# Fitting a nanobody to a mixed charged and nonpolar site

A site that sets arginines and glutamates among nonpolar side chains poses a chemical problem: a binder must cover the nonpolar groups while leaving each charge either a partner or access to water. Here the target was the UPF0125 protein SBBP1_490005 from unclassified Burkholderiales, possibly a single domain of it, and the binder was a 116-residue nanobody. All structures and outcomes below came from computation, and no affinity was measured.

Target sequence: MSAIDRIRVTVVYALAQHQWEVPVAVEAGASVQAAIDRSGLLEALPELRSRVLEVGIFHRRCSLDAQVRDGDLIEIYRPLQIDPKQARRLRAAAKDVRRRTPAGRP

Starting nanobody: EVQLVESGGGLVQAGGSLGLSCSASGLTYPIEFMGWYRQAPGKQREFVARIFENRTEIYADTVKGRFTISRDNAKNTVYLQMNSLKPEDTAVYYCSSDTDYFEEYWGQGTLVTVSS

Predicted complex (target, then binder):
């Protein structure tokens, strides 16, 4: 039995004019969250710390708890971009939910 | 015993430059990445920069374009070149390293003071 099985994955975060591509080592059986943590991107980019991350492996959405495999490409997705009509619809739905909480309205 | 030893801290005027170095000794496993953090009085410790074995570099937005991290793999040494220093850069700077076997090590810190 080897002492530690380790695998290498790549964590990617791409914006319109900037891309981070960080190869990291993690233990076999590690989660997507663990790989992202080891990449240092959450520490370097305050915007990532302030929101719920949407992630995927090889272009398929997954949970932060999903197990990674050697050679996986882990993607942190950009914030959702919404057209004006859809934004109005989502705000209307969110207003109904917020009536049951002490939050005012955006 | 593993030791990380920082050097190069000191007093510098705003707009000036300063170079830090950190040497790791006593390691059993190869280093995957090394980096720098800093802590100003009354503030939480914050990330500054990290460099991986393959030389991928990551910077905090507050230092990008002004600071440059580099490493000498043969010497297990990381460097931080700090240019265009501001009073806000005043802090104790800590070296860190992490090995391929997930062992995390920290230095004792070196004080950098940037006067206006």
């Amino acid at each position: 039995m080897s002492a530690i099985d380790r695998i290498r994955v790549t964590v990617v975060y791409a914006l319109a004019q900037h891309q981070w591509e960080v190869p990291v080592a993690v233990e076999a059986g590690a989660s997507v969250q663990a790989a992202i943590d080891r990449s240092g991107l959450l520490e370097a980019l305050p915007e990532l710390r302030s929101r719920v991350l949407e992630v995927g492996i090889f272009h398929r959405r997954c949970s932060l708890d999903a197990q990674v495999r050697d050679g996986d490409l882990i993607e942190i997705y950009r914030p959702l971009q919404i057209d004006p009509k859809q934004a109005r619809r989502l705000r209307a739905a969110a207003k109904d939910v917020r009536r049951r909480t002490p939050a005012g309205r955006p | 015993e593993v030791q990380l030893v920082e050097s190069g801290g000191g007093l510098v005027q705003a707009g000036g430059s300063l170079g830090l170095s950190c040497s790791a000794s006593g390691l059993t496993y190869p280093i995957e990445f090394m980096g720098w953090y800093r802590q100003a009085p009354g503030k939480q410790r914050e990330f500054v920069a990290r460099i991986f074995e393959n030389r991928t570099e990551i910077y905090a937005d507050t230092v990008k374009g002004r600071f440059t991290i580099s490493r000498d793999n043969a010497k297990n040494t990381v460097y931080l070149q700090m240019n265009s220093l501001k009073p806000e850069d005043t802090a104790v700077y800590y070296c860190s390293s992490d090995t391929d076997y997930f062992e995390e090590y920290w230095g004792q810190g070196t004080l950098v003071t940037v006067s206006s």

Numbering runs sequentially along each chain and follows no antibody scheme. Each design was made from, and compared with, the best one so far, called the reference. All changes were in the binder.

In the starting model, the binder's CDR1 and CDR3 loops faced target Arg6, Arg8 and Arg38. CDR2 lay against the target strand carrying Val22, Pro23 and Val24, while the binder's framework met the helix bearing target Glu43 and Ala44.

## Design 1

The combination p.Phe33Ala + p.Arg55Gly + p.Ile58Leu + p.Asp98Glu was predicted to be strongly unfavorable for binding. Binder Phe33 had rested on target Arg38, Asp98 had formed a salt bridge with that arginine, and Ile58 had touched target Val22 and Leu41. Binder Arg55 had no lasting contact. The variant could not be placed reliably, and no single change could be blamed.

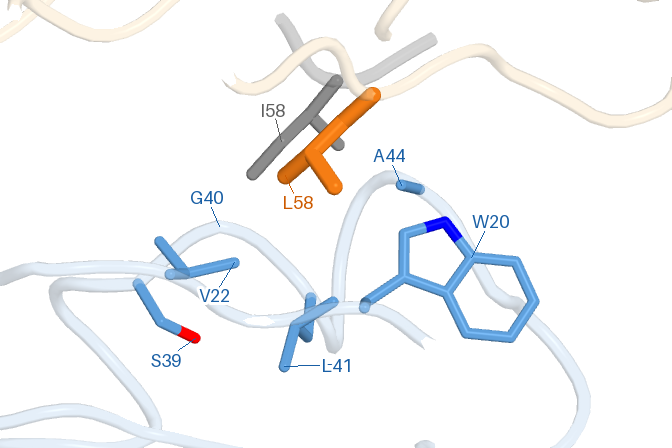
The site of p.Ile58Leu near target Val22, Leu41 and Ala44, with the old side chain gray, the new one orange and target residues blue. These views use one predicted model apiece and draw its polar contacts as dashes; only those that persist from model to model count as bonds in the text.

## Design 2

After p.Phe52Asn + p.Glu53Asp + p.Glu57Lys + p.Ile58Leu, all in CDR2, the modelled interface was plausibly more stable, and this design became the reference. Binder Phe52 had covered target Val22, Val24 and Ser39, whereas Asn52 hydrogen-bonded to the backbone of target Pro23. Binder Asp53 made a salt bridge with target Arg8 that Glu53 had not.

Binder residue 58 shifted from target Val22 and Leu41 to Gly40 and Ala44, and residue 57 still had no steady partner. Binder Arg50 traded its salt bridge with target Glu43 for a hydrogen bond to the Ser39 backbone. The new polar contacts may have helped, but the gain belonged to the set as a whole.

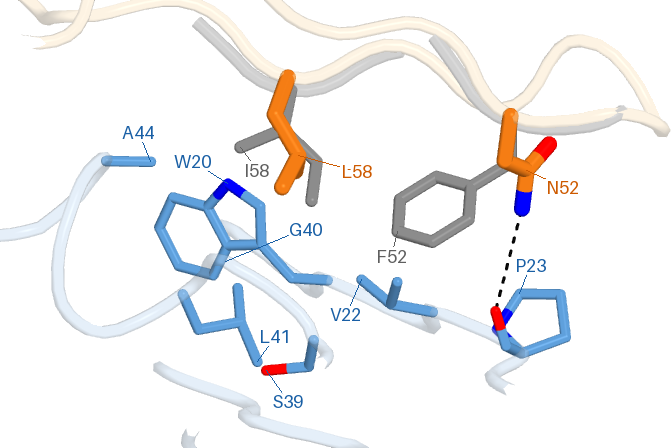
The changes p.Ile58Leu and p.Phe52Asn with target Val22, Pro23, Gly40 and Ala44.

## Design 3

It seemed that p.Phe33Tyr left predicted affinity far lower. In CDR1, Phe33 had nestled against target Val24 and Arg38, but Tyr33 only grazed Arg38. Tyrosine adds just a hydroxyl, so the pocket perhaps lacked room or a partner for that polar group.

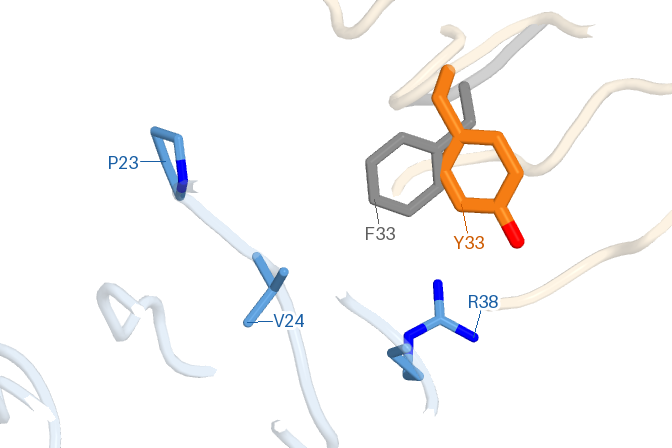
The change p.Phe33Tyr beside target Val24 and Arg38.

## Design 4

The change p.Glu32Gln was roughly neutral for predicted binding and was not kept. Both CDR1 residues lay against target Ala25 and hydrogen-bonded to its backbone. Glutamine gave up the salt bridge with target Arg38 but added contact with Val24, suggesting that shape and hydrogen bonding could suffice without the charge.

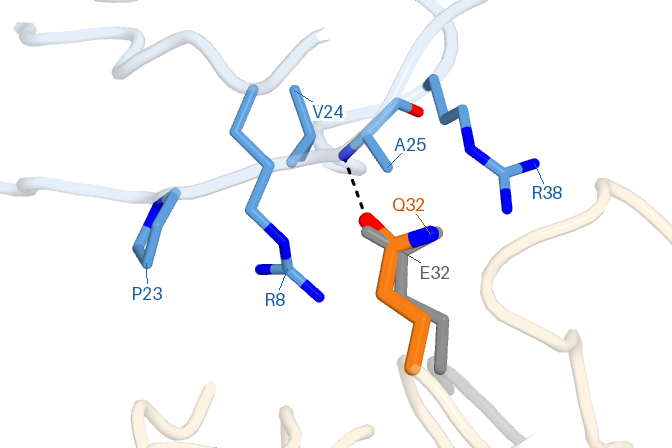
The change p.Glu32Gln with target Val24, Ala25 and Arg38.

## Design 5

With p.Phe102Lys, the computed interface was plausibly much less stable. In CDR3, Phe102 had lain across target Arg6, Ala25, Val26, Glu27 and Arg38, while lysine merely brushed the two arginines. It probably suffered both from lacking a flat ring and from bringing positive charge near them. New contacts of binder Leu58 with target Trp20 and Leu41 did not compensate.

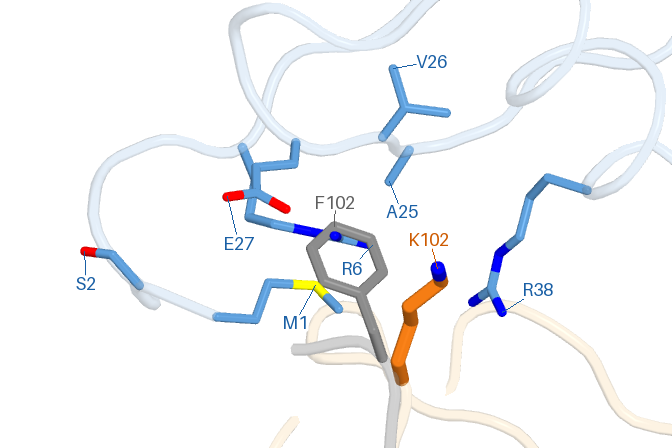
The change p.Phe102Lys among target Arg6, Ala25, Val26, Glu27 and Arg38.

## Design 6

Predicted affinity appeared far lower after p.Phe33Pro + p.Asn52Phe + p.Asp98Glu + p.Asp100Glu, and no dependable binding arrangement emerged. The set removed the ring at binder position 33 and the amide at 52. It also lengthened two CDR3 acids, Asp98 and Asp100, which had paired with target Arg38 and Arg8 respectively. Salt bridges depend on reach as well as charge, but the individual effects could not be separated.

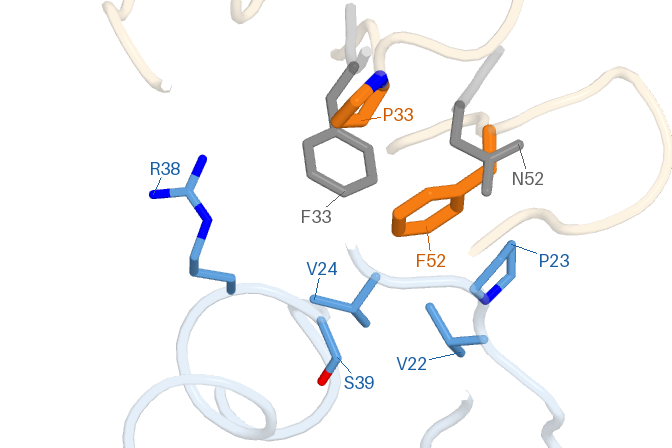
The changes p.Asn52Phe and p.Phe33Pro near target Pro23, Val24 and Arg38.

## Design 7

The change p.Phe102Gly was computed to be very unfavorable for binding. Glycine offered no side chain to span the patch between target Arg6 and Arg38, and the binder's position became uncertain. Lost packing was a likely cause, possibly compounded by a looser CDR3.

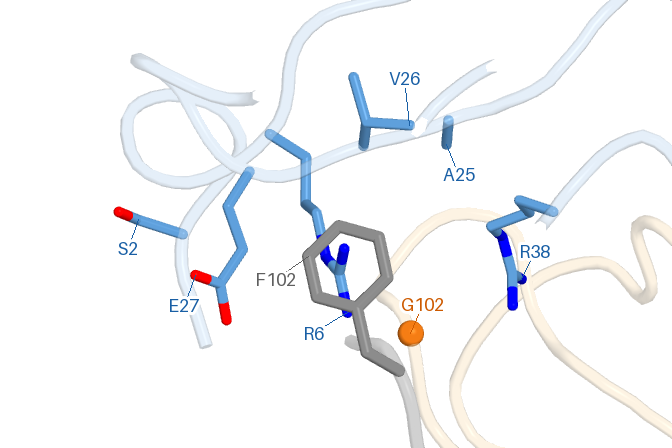
The change p.Phe102Gly near target Arg6, Val26 and Arg38.

## Design 8

The predicted interface after p.Asn54Val was plausibly more stable, and the change was carried forward. In CDR2, Asn54 had hardly reached target Pro23, whereas valine sat against it, presumably a better match for proline's nonpolar ring. Binder Leu58 also gained contact with target Val22 and Leu41, and binder Arg50 exchanged its hydrogen bond to target Ser39 for packing against Gly40.

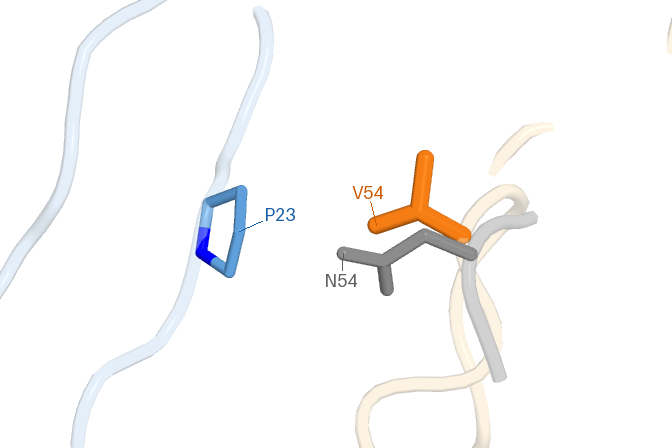
The change p.Asn54Val beside target Pro23.

## Design 9

It seemed that p.Asn52Leu left expected affinity much lower, with no trustworthy placement of the binder. Leucine resembles asparagine in size but cannot make its side-chain hydrogen bond to the target Pro23 backbone. Phenylalanine had been accommodated here in the starting design, so the apparent need for that bond may have been specific to the remodelled CDR2.

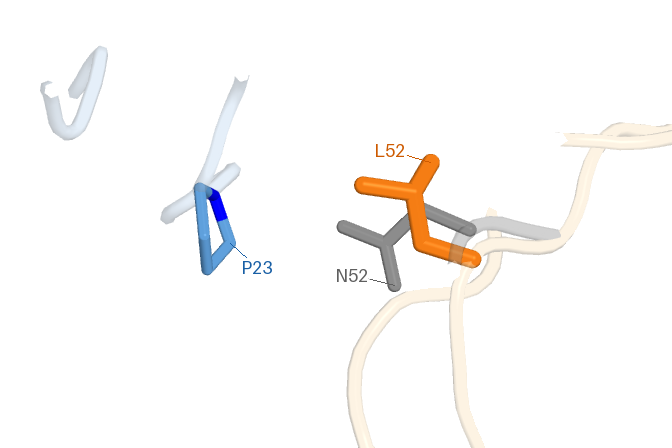
The change p.Asn52Leu near target Pro23, with the variant laid onto the earlier design's pose.

## Design 10

The change p.Arg50Lys was predicted to be favorable for binding and entered the reference. In CDR2, Arg50 had hydrogen-bonded to the backbone of target Arg38 and touched Gly40. Lysine instead formed a salt bridge with target Glu43, restoring a pairing lost in design 2. Its compact charged tip may have suited this geometry better than arginine's broad one.

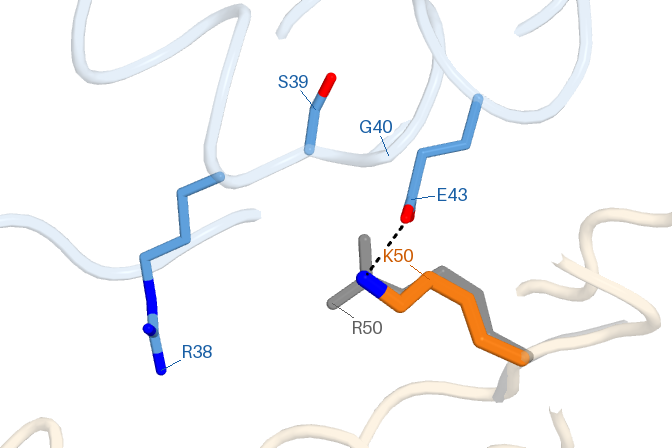
The change p.Arg50Lys with target Arg38, Gly40 and Glu43.

## Design 11

After p.Arg55Gly, the modelled interface was plausibly about as stable as before, and the reference stood. Neither residue at this CDR2 position engaged the target consistently. This change was therefore unlikely to have caused the loss in design 1 by itself, although the background had since altered.

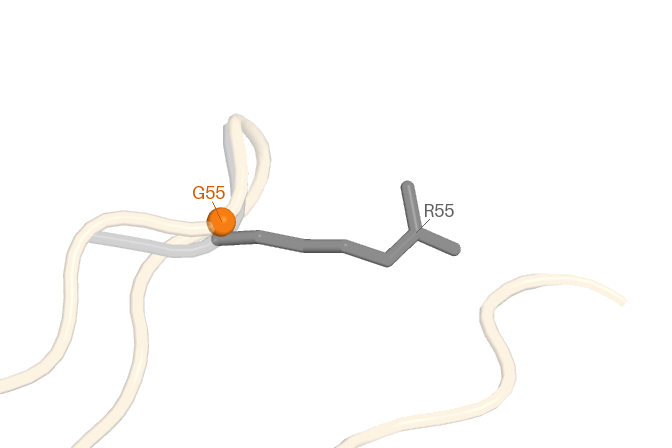
The change p.Arg55Gly, with no target residue close enough to be drawn.

## Design 12

Predicted affinity seemed lower with p.Phe102Asp. Aspartate replaced the ring's broad packing with salt bridges to target Arg6 and Arg38, but also sat near the like charge of target Glu27. Elsewhere, binder Phe33 gained contact with target Val22, and binder Tyr101 with target Ala3. The loss was milder than those seen earlier with lysine or glycine, suggesting that charge pairing partly substituted for the ring.

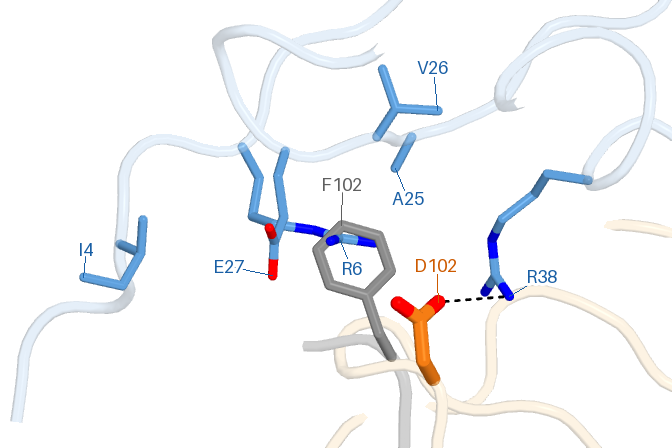
The change p.Phe102Asp among target Arg6, Glu27 and Arg38.

## Design 13

The change p.Leu58Trp was strongly unfavorable for computed binding. In CDR2, Leu58 had fitted among target Val22, Gly40, Leu41 and Ala44, whereas the tryptophan variant found no convincing position. This recess had accepted isoleucine and leucine, so the much larger indole was probably too bulky.

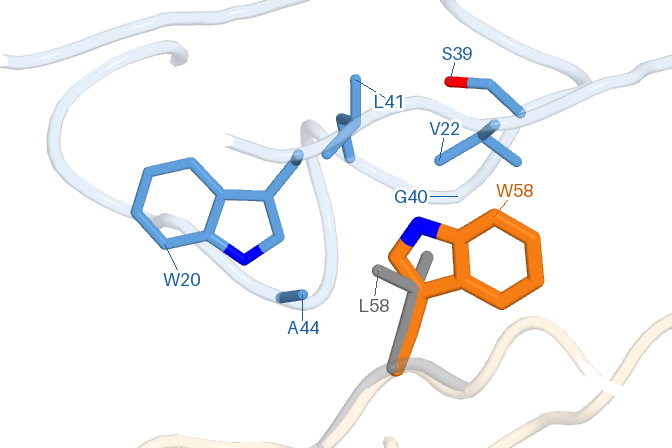
The change p.Leu58Trp near target Val22, Gly40, Leu41 and Ala44, with the variant laid onto the earlier design's pose.

## Design 14

With p.Phe102Gly, now made in the updated reference, the predicted interface was plausibly far less stable. This time the binder could be placed, but the ring's extensive packing dwindled to a glancing contact with target Arg38. The intervening CDR2 changes had apparently not made this CDR3 side chain dispensable.

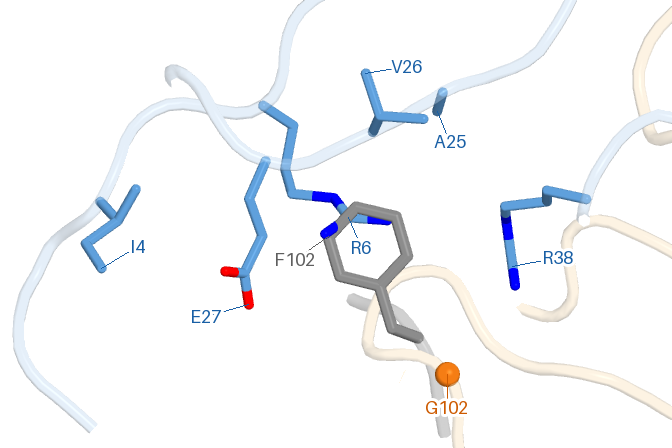
The change p.Phe102Gly with target Arg6, Ala25, Glu27 and Arg38.

## Design 15

It seemed that p.Tyr59His left predicted affinity about where it was, so tyrosine stayed. Both rings at this CDR2 position only skimmed target Ala44, consistent with a peripheral role.

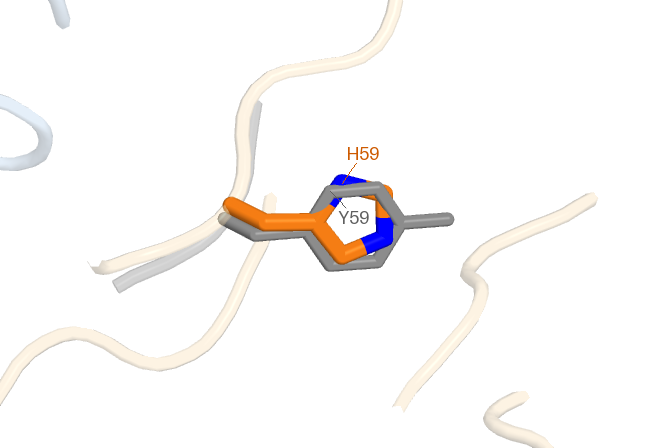
The change p.Tyr59His, with no target residue near enough to be drawn.

## Design 16

The change p.Asp53Gly was predicted to be highly unfavorable for binding. It removed the CDR2 salt bridge with target Arg8, leaving no stable contact there. Binder Glu32 also lost its packing on target Ala25 and its salt bridge with Arg38, binder Leu58 left target Ala44, and binder Asp61 approached the like-charged target Glu47. These scattered effects suggested that Asp53 helped hold the whole binder in register.

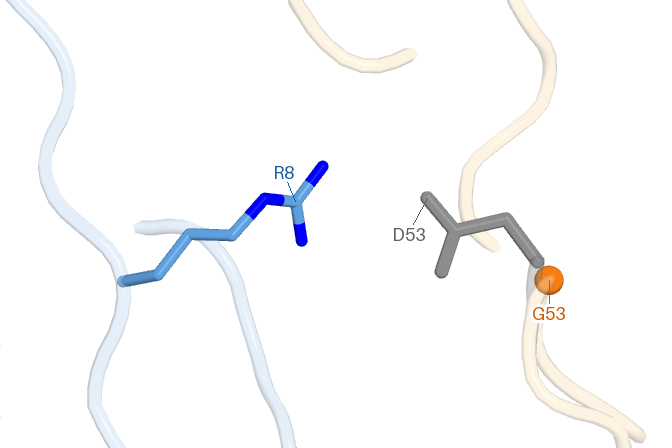
The change p.Asp53Gly beside target Arg8.

## Design 17

After p.Glu32Asp + p.Phe33Tyr + p.Lys50Glu + p.Asn52His, the modelled interface was plausibly much less stable, and its geometry was unresolved. The set shortened the acid that had reached target Arg8 and Arg38, reversed the charge facing target Glu43, and replaced the amide bonded to target Pro23. Only p.Phe33Tyr had been tested alone, with a large predicted loss, so the others' contributions remained unknown.

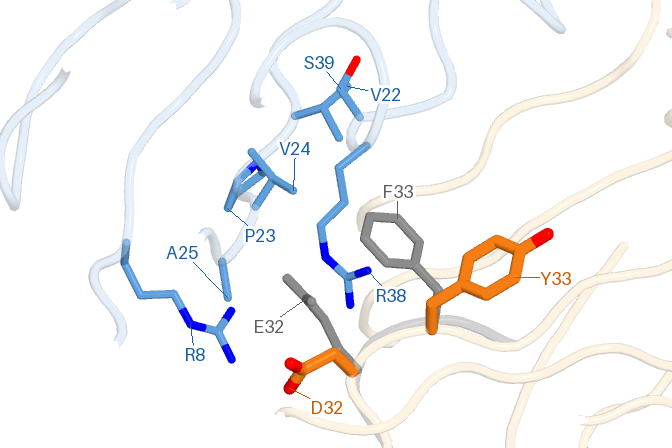
The changes p.Glu32Asp and p.Phe33Tyr near target Arg8, Val24, Ala25 and Arg38, with the variant laid onto the earlier design's pose.

## Design 18

Expected affinity appeared far lower after p.Phe33Ala + p.Lys50Arg + p.Tyr101Arg + p.Phe102Gly. Binder positions 33 and 102 lost all steady contact, and Arg50 touched target Gly40 instead of pairing with Glu43. Binder Tyr101 had rested on target Ile4 and Arg6, whereas Arg101 scarcely reached Met1. The salt bridges from binder Glu32 to target Arg8 and from binder Asp98 to target Arg38 also vanished. Removing Phe102 alone had already been very costly, so the remaining changes could not be judged individually.

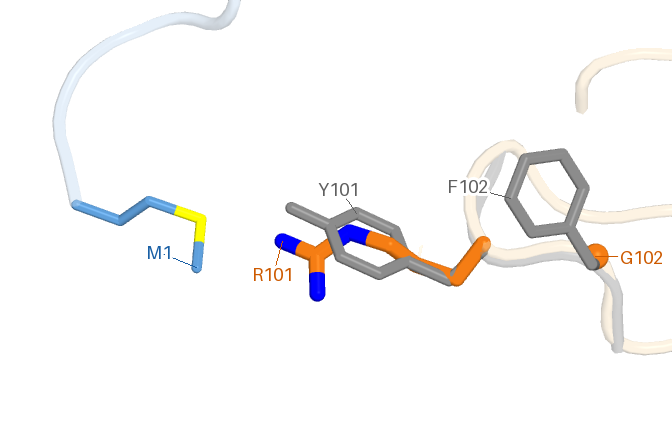
The changes p.Phe102Gly and p.Tyr101Arg with target Met1, the old binder being laid onto the new pose.

## The final design

Design 10 was the best overall, carrying p.Arg50Lys + p.Phe52Asn + p.Glu53Asp + p.Asn54Val + p.Glu57Lys + p.Ile58Leu, all in CDR2. Its predicted binding was far better than that of the starting nanobody, and its interface was modelled with confidence.

Final nanobody: EVQLVESGGGLVQAGGSLGLSCSASGLTYPIEFMGWYRQAPGKQREFVAKINDVRTKLYADTVKGRFTISRDNAKNTVYLQMNSLKPEDTAVYYCSSDTDYFEEYWGQGTLVTVSS

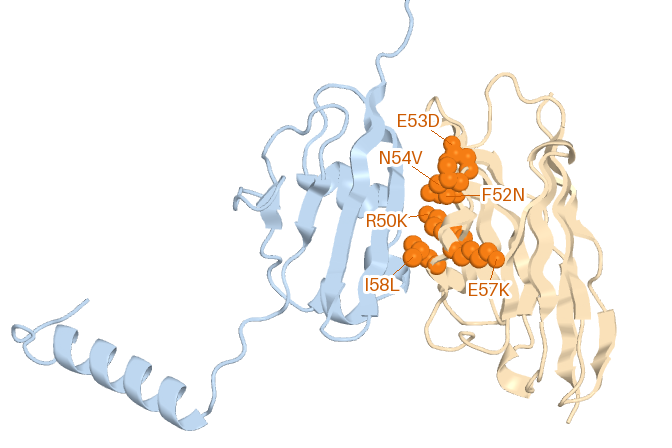
The whole final complex, with the target pale blue, the binder pale orange and side chains that differ from the start as orange spheres.

## What this target wants from a binder

The predictions favored phenylalanine at binder position 102, spread between target Arg6 and Arg38, and at 33, against target Val24. They also favored aliphatic side chains of modest size: valine at 54 on target Pro23, and leucine at 58 in the recess beside target Val22 and Leu41.

Among polar groups, they favored Lys50 facing target Glu43, Asn52 bonding to the target Pro23 backbone, and Asp53 pairing with target Arg8. Binder Asp98 and Asp100 supplied further acids for the target's arginines, Thr99 and Tyr101 added CDR3 contacts, and framework Tyr37 and Phe47 met the helix at target Glu43, though none of these was tested alone. Binder position 32 accepted glutamate or glutamine, and positions 55 and 59 tolerated the changes tried.

The predictions argued against charge or glycine at 102, a hydroxyl on the ring at 33, leucine at 52, glycine at 53 and tryptophan at 58. Overall, they favored closely fitted nonpolar contacts held in place by polar groups with specific partners.